Nanobody variants against a MaoC-like dehydratase protein

The target is the N-terminal of MaoC-like dehydratase domain-containing protein from Rhodobacterales.

Target sequence: MAGRQPVPGLRYDLTATLDDRVRALCAAPARQGELAHPIHAYLGGLAAMPQPIGDFSRALGLAFDAGPVLGECRLSFPGRLRVGQAYDATVEVLDLTRKPSRRFGRADHLALAITLSDPSGPASLLHFKMITPVVDDG

Starting nanobody, numbered sequentially along the chain: QLQLVESGGGLVQAGGSMRLSCAASGSSDFFVQGWHRQAPGKQRELVAAIFLTFTYLDDSVKGRFTISRDNTKNTVYLQMNSLKVEDTAVYYCARGFFVLYDFETYWGQGTQVTVSS

The two are predicted to dock like this:
């Protein structure tokens, strides 16, 4: 009965300066009003985890140093990400399953939901799937 | 201790092809990466970028260049086809990601691409 419980992450302070730097790196169009680039759901979601994704993965027993691959990444926006706003993250482990893999023989599949929320509620949701090789002798 | 190492540059004739690589050591955190170039006497300009499943290519290189990543090698590639003399430049990779709570940008040392007519 040990279910997956959302855990609190960190606060993500989405400043205009930060958004400007991200947009410059991505060649994004100029910001319209206060709307931040949607990539902050991804970058901010991972940055605001209670631990960096590598440490988080290792705590789950995953061989993160073996070279994980991105399985799927989906962003959705029940609200809006705005510059000048801080967001509180929550992280939920949706799935952690070992499966056969043509590429790796066996691999661990991790699925996370990471929500950035302001006082009005959820602003963004990241569904993040990562596939990690199994590196034991078996 | 992130380090970015570009490789694959050199001399190539116009119309030829070349692949640049940007490998990162010590980190597999997920990031935004761009390729920039600086031609003699010109300002540095963004050529291509990759983040998540999205790619950007500057209009001057669309149809000729492709950007891709191999997450298992922590490497991003710039495939350059149908090269023109105007593509001659030093090519730099740059990555943006969070170190703790600060968004940081790291630059490679650059690799020279010279396209001869």
């Amino acid at each position: 009965m040990a279910g997956r419980q959302p855990v609190p992450g960190l606060r993500y302070d989405l400043t205009a300066t930060l958004d400007d730097r991200v947009r410059a790196l991505c060649a994004a169009p100029a910001r319209q009003g206060e709307l931040a680039h949607p990539i902050h759901a991804y970058l901010g979601g991972l940055a605001a985890m209670p631990q960096p994704i590598g440490d988080f993965s290792r705590a789950l027993g995953l061989a993160f140093d073996a070279g994980p691959v991105l399985g799927e990444c989906r962003l959705s926006f029940p609200g809006r990400l705005r510059v000048g706003q801080a967001y509180d993250a929550t992280v939920e482990v949706l799935d952690l399953t070992r499966k056969p893999s043509r590429r790796f023989g066996r691999a661990d599949h991790l699925a996370l939901a990471i929500t950035l929320s302001d006082p009005s509620g959820p602003a963004s949701l990241l569904h993040f799937k990562m596939i990690t090789p199994v590196v034991d002798d078996g | 201790q992130l380090q970015l190492v570009e490789s694959g540059g050199g001399l190539v004739q116009a119309g030829g092809s070349m692949r640049l690589s940007c490998a990162a050591s010590g980190s597999s955190d997920f990031f935004v990466q761009g390729w920039h170039r600086q031609a003699p006497g010109k300002q540095r300009e963004l050529v291509a970028a990759i983040f998540l499943t999205f790619t950007y290519l500057d209009d001057s290189v669309k149809g000729r260049f492709t950007i891709s990543r191999d997450n298992t090698k922590n490497t991003v590639y710039l495939q350059m086809n149908s090269l023109k003399v105007e593509d001659t430049a030093v090519y730099y990779c740059a990555r943006g990601f969070f170190v703790l709570y600060d968004f940081e940008t790291y630059w490679g040392q650059g690799t020279q691409v010279t396209v001869s007519s």

All structures here are modeled, and every effect on binding is a prediction rather than a measurement.

Round 1 makes V32Y/L52Y in the starting binder. V32, in CDR1, touches target L25, C26 and L43, while L52, in CDR2, meets target I39, Y42, C73 and L75. The pair is expected to weaken the complex and is dropped. No reliable pose emerges, perhaps because tyrosine is too bulky for one or both of these aliphatic positions.

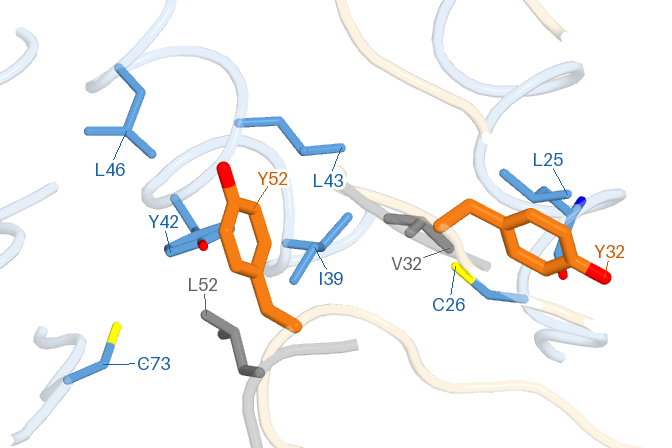
V32Y/L52Y is overlaid on the parent pose near target L25, C26, I39 and Y42, with old side chains gray, new ones orange and target residues blue. In every panel, a dashed line is a polar contact in that particular model; the discussion ignores those that don't recur across predictions.

Round 2 tries D29G/F31D/Y56L. In CDR1, D29 has no lasting contact and F31 grazes target Y42; in CDR2, Y56 rests on target A27. Benchmarked against the parent sequence, the variant ranks lower for predicted binding. Its placement is uncertain, so contacts cannot show which mutation is responsible.

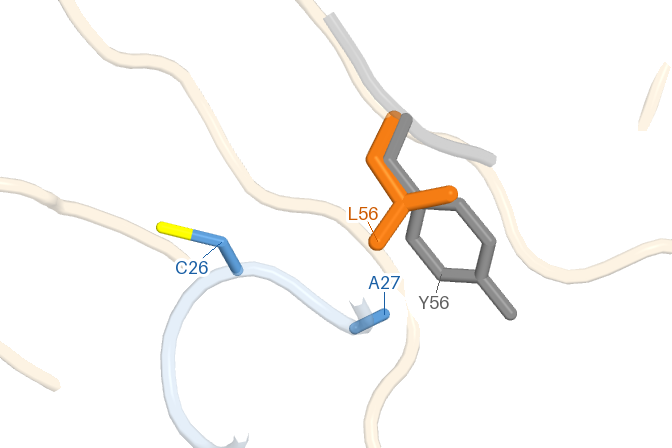
Y56L is overlaid on the parent pose beside target C26 and A27.

Round 3, L52I/E104Y, changes the leucine lying against target I39, Y42, C73 and L75, and a CDR3 glutamate that brushes target R21. With these mutations, the binder is predicted to grip worse, and it has no dependable pose. Isoleucine is as hydrophobic as leucine but branches nearer the backbone, so shape may matter, though E104Y could equally be the cause.

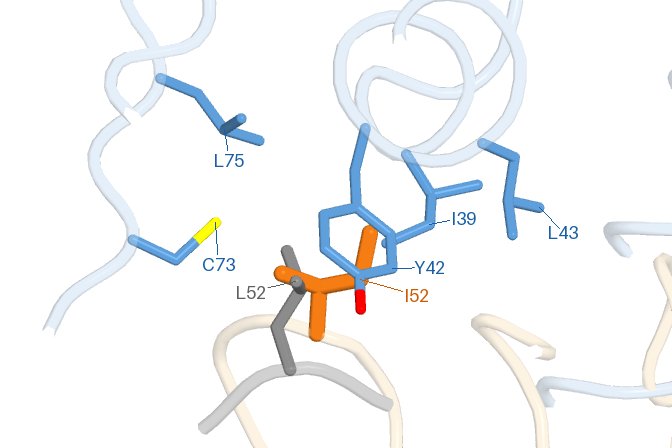
L52I is overlaid on the parent pose among target I39, Y42, C73 and L75.

Round 4 applies D29E/F51P. Binder D29 has no regular partner, while F51, in CDR2, lies against target C26, H37 and I39. Introducing the pair greatly increases predicted affinity, and the variant becomes the parent sequence.

Binder E29 now reaches target P68, plausibly thanks to its extra methylene. P51 keeps target C26 and I39 but gives up H37, and binder V32 adds target I39. In this model, binder F30 of CDR1 sits in a broad hydrophobic pocket formed by target L46, I53, F64, P68, L70, F128 and M130. The loops may be seating better, but neither mutation can be credited alone.

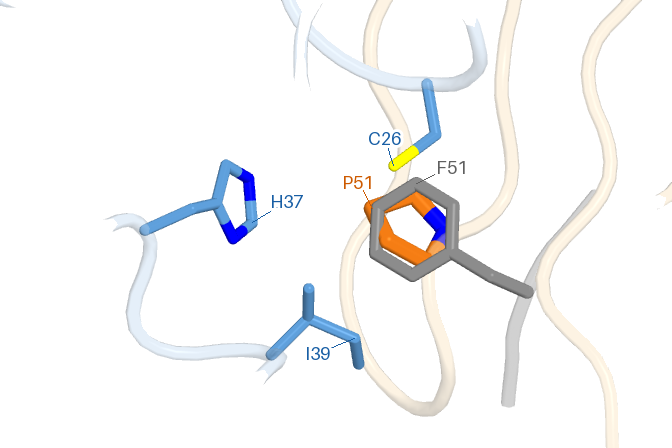
F51P is shown with target C26, H37 and I39.

Round 5 tests E29L/F103W. E29 touches target P68, and F103, in CDR3, contacts the target's helical L18, R21, V22, L25 and L43, with a backbone hydrogen bond to R21. The pair is expected to weaken the complex greatly.

Binder L29 spreads over target I53, F64, P68, V69 and M130, while binder F30 loses target F64, L70 and M130. W103 holds only target V22, L25 and L43, without the hydrogen bond, although binder D102 gains a salt bridge to target R21. Leucine may compete with F30 for its pocket, and tryptophan may be too large to settle as phenylalanine does. New contacts need not repay the loss of existing ones.

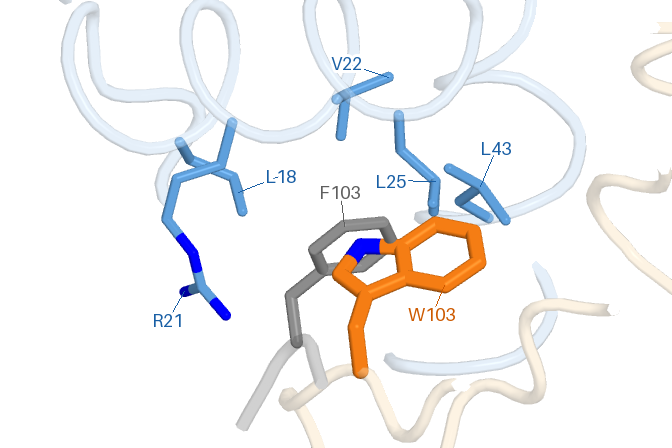
F103W is shown with target L18, R21, V22, L25 and L43.

Round 6 makes F31Y/P51V, where F31 skims target Y42 and P51 touches target C26 and I39. Against the parent sequence, the variant ranks far lower for predicted binding. No trustworthy pose is available to show whether the added hydroxyl or the valine is at fault.

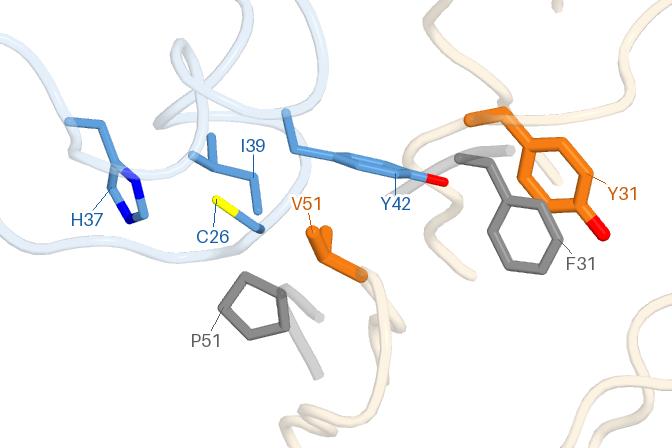
F31Y/P51V is shown with target C26, H37, I39 and Y42.

Round 7 combines F30S/F31M/A94F. Binder F30 fills the hydrophobic pocket, while F31 and A94, at the base of CDR3, lightly touch target Y42 and L25, respectively. With these mutations, the modeled grip is far worse and the binder's position is unresolved. A small polar serine would probably leave the pocket unfilled, and a ring at position 94 may add crowding.

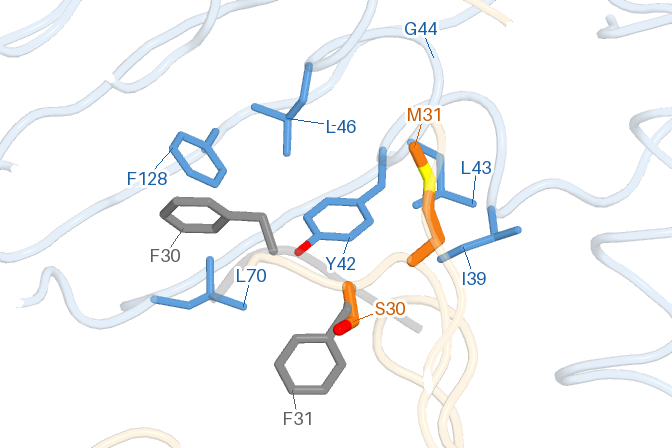
F30S/F31M is overlaid on the parent pose near target Y42, L46, L70 and F128.

Round 8, F30N/P51V/L52D, replaces the same phenylalanine and the CDR2 pair that covers target C26, I39, Y42, C73 and L75. Introducing them sharply decreases predicted affinity and leaves no convincing pose. Burying an amide and a carboxylate against largely nonpolar surfaces would likely strip away their water with little compensation.

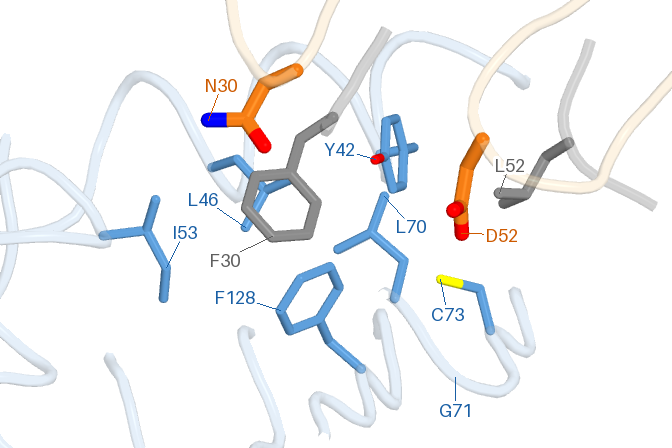
F30N/L52D is shown with target Y42, L46, I53, L70, C73 and F128.

Round 9 tries F30D/Y56L. Binder F30 occupies its pocket, and Y56 rests on target A28 in the current parent sequence. The pair is expected to leave the complex much weaker. New contacts cannot be assigned, but a negative charge among hydrophobic side chains is a plausible cause, and losing the tyrosine may contribute.

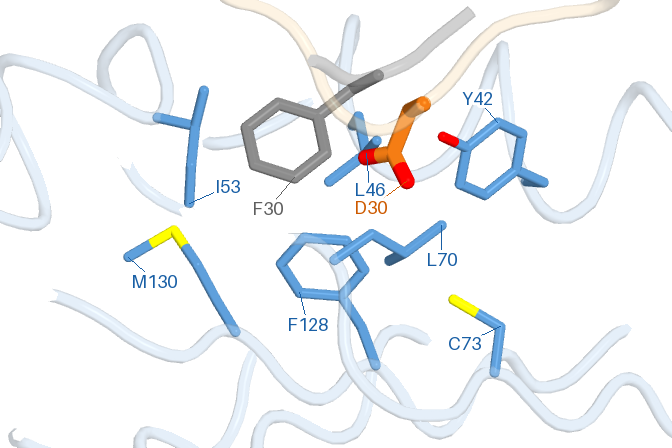
F30D is overlaid on the parent pose among target L46, I53, L70, F128 and M130.

Round 10 spans all three CDRs with F30M/P51R/F98N. Besides F30 in the pocket and P51 on target C26 and I39, it changes binder F98, which contacts target Y12, L18, L43 and A47. Compared with the parent sequence, the variant ranks far lower for computed binding, with no settled pose. Methionine stays nonpolar but lacks a flat ring, while arginine and asparagine bring polar groups to hydrophobic sites; any of these could hurt.

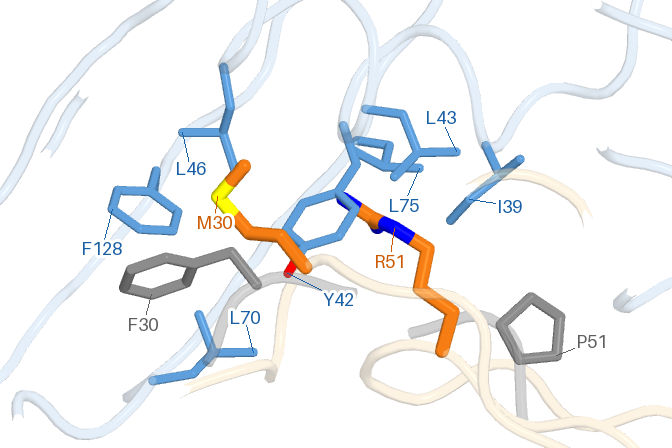
F30M/P51R is overlaid on the parent pose near target I39, Y42, L46, L70 and F128.

Round 11 applies F30N/P51V/Y56L to residues that meet, in turn, the pocket, target C26 and I39, and target A28. With this set, the binder is predicted to hold the target far less well. Its pose is unclear. Each mutation has already appeared in another unfavorable combination, but their effects remain inseparable.

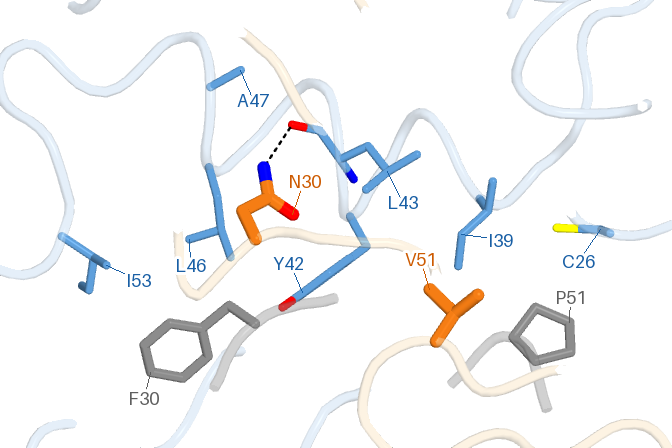
F30N/P51V is shown with target C26, I39, Y42, L46 and I53.

Round 12 tests P51G/E104D. P51 sits against target C26 and I39, and E104 only just reaches target R21. Introducing the pair greatly lowers predicted affinity, and no reliable pose results. Glycine removes both proline's nonpolar ring and its backbone restraint, which may loosen CDR2, though the shorter acid could also matter.

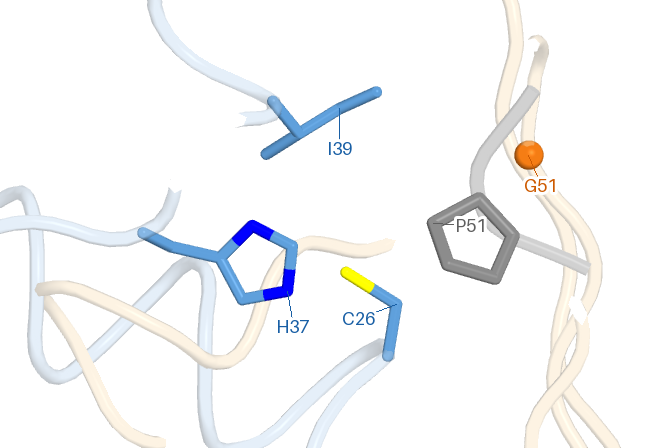
P51G is overlaid on the parent pose beside target C26, H37 and I39.

Round 13 makes F30S/L52G, changing the pocket residue and the leucine that meets target I39, Y42, C73 and L75. These mutations are expected to weaken the complex severely. The binder cannot be placed with confidence, probably because it loses hydrophobic bulk at two patches at once.

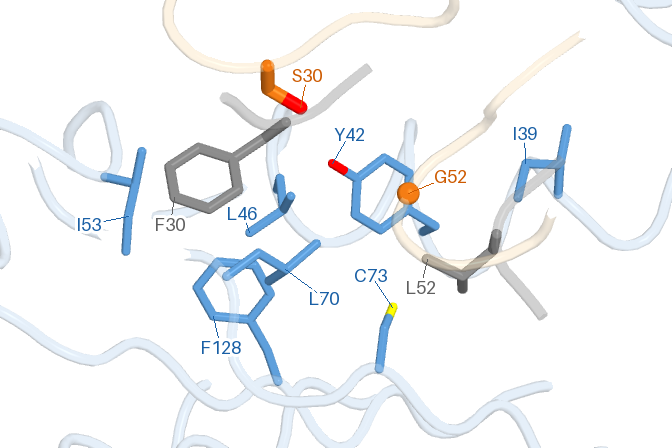
F30S/L52G is shown with target I39, Y42, L46, L70, C73 and F128.

Round 14 tries V32R/F98I. V32 touches target L25, C26, I39 and L43, and F98 lies against target Y12, L18, L43 and A47. Benchmarked against the parent sequence, the variant ranks far lower for predicted binding and lacks a clear pose. Arginine, like tyrosine earlier, may be too large and polar for position 32, and isoleucine may not span the surface that the ring covers.

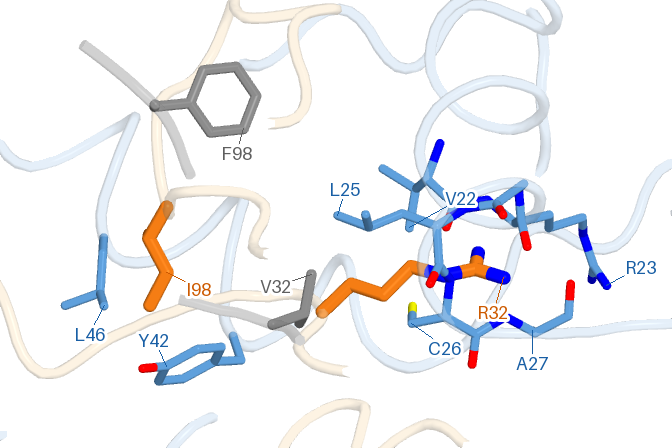
V32R/F98I is overlaid on the parent pose near target V22, L25, C26, Y42 and L46.

Round 15 combines F31G/P51F/F54Y. F31 grazes target Y42, P51 touches target C26 and I39, and F54, in CDR2, has no consistent contact. With these mutations, the binder is predicted to grip better, and all three are kept.

Binder G31 forms a backbone hydrogen bond to target Y42, the restored F51 meets target H37, I39 and Y42, and Y54 reaches target L75. Binder Y56 gains target C26, while V32 loses target L43 and L52 loses target I39. Glycine may let the CDR1 backbone approach the target and leave room for the ring at position 51, but the three effects are not separated. The result does suggest that proline is not essential there.

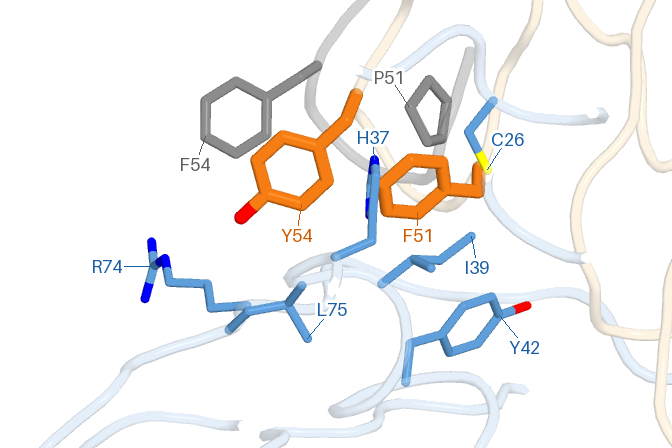
P51F/F54Y is shown with target C26, H37, I39, Y42 and L75.

The round 15 variant is the best overall. It differs from the start by D29E/F31G/F54Y, ranks far above it for predicted binding, and has a confidently modeled interface.

Final sequence: QLQLVESGGGLVQAGGSMRLSCAASGSSEFGVQGWHRQAPGKQRELVAAIFLTYTYLDDSVKGRFTISRDNTKNTVYLQMNSLKVEDTAVYYCARGFFVLYDFETYWGQGTQVTVSS

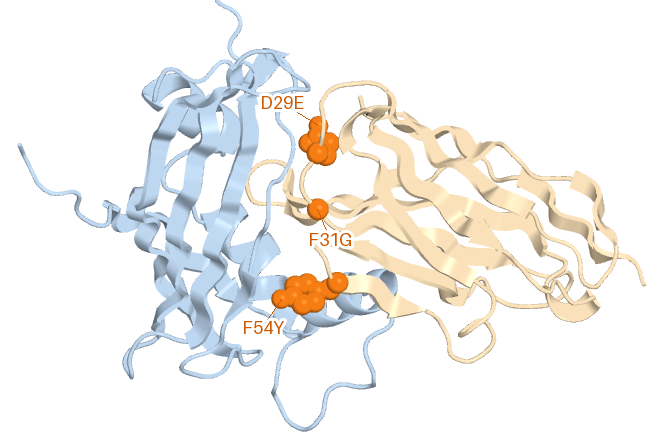
The final complex is shown with the target pale blue, the binder pale orange and the D29E/F31G/F54Y changes as orange spheres.

The predictions favor a largely hydrophobic binder surface spread over all three CDRs. In CDR1, they favor phenylalanine at 30 against target I53, F64, L70, F128 and M130, and a compact valine at 32 against target L25 and I39. In CDR2, leucine at 52 covers target Y42, C73 and L75, tyrosine at 56 covers target C26 and A27, and position 51 takes phenylalanine or proline, depending on the accompanying mutations. In CDR3, phenylalanines at 98 and 103 cover the helical surface around target L18 and L43, with a backbone hydrogen bond from 103 to target R21. Glutamate at 29, glycine at 31 and tyrosine at 54 complete the preferred set.

The predictions disfavor variants that make these hydrophobic positions small and polar or charged, enlarge 32, 52 or 103, or place a competing leucine at 29. Even conservative swaps such as L52I and F103W appear only in lower-ranked designs. Because every round changes several residues, these preferences rest on combinations and remain inferences for any single position.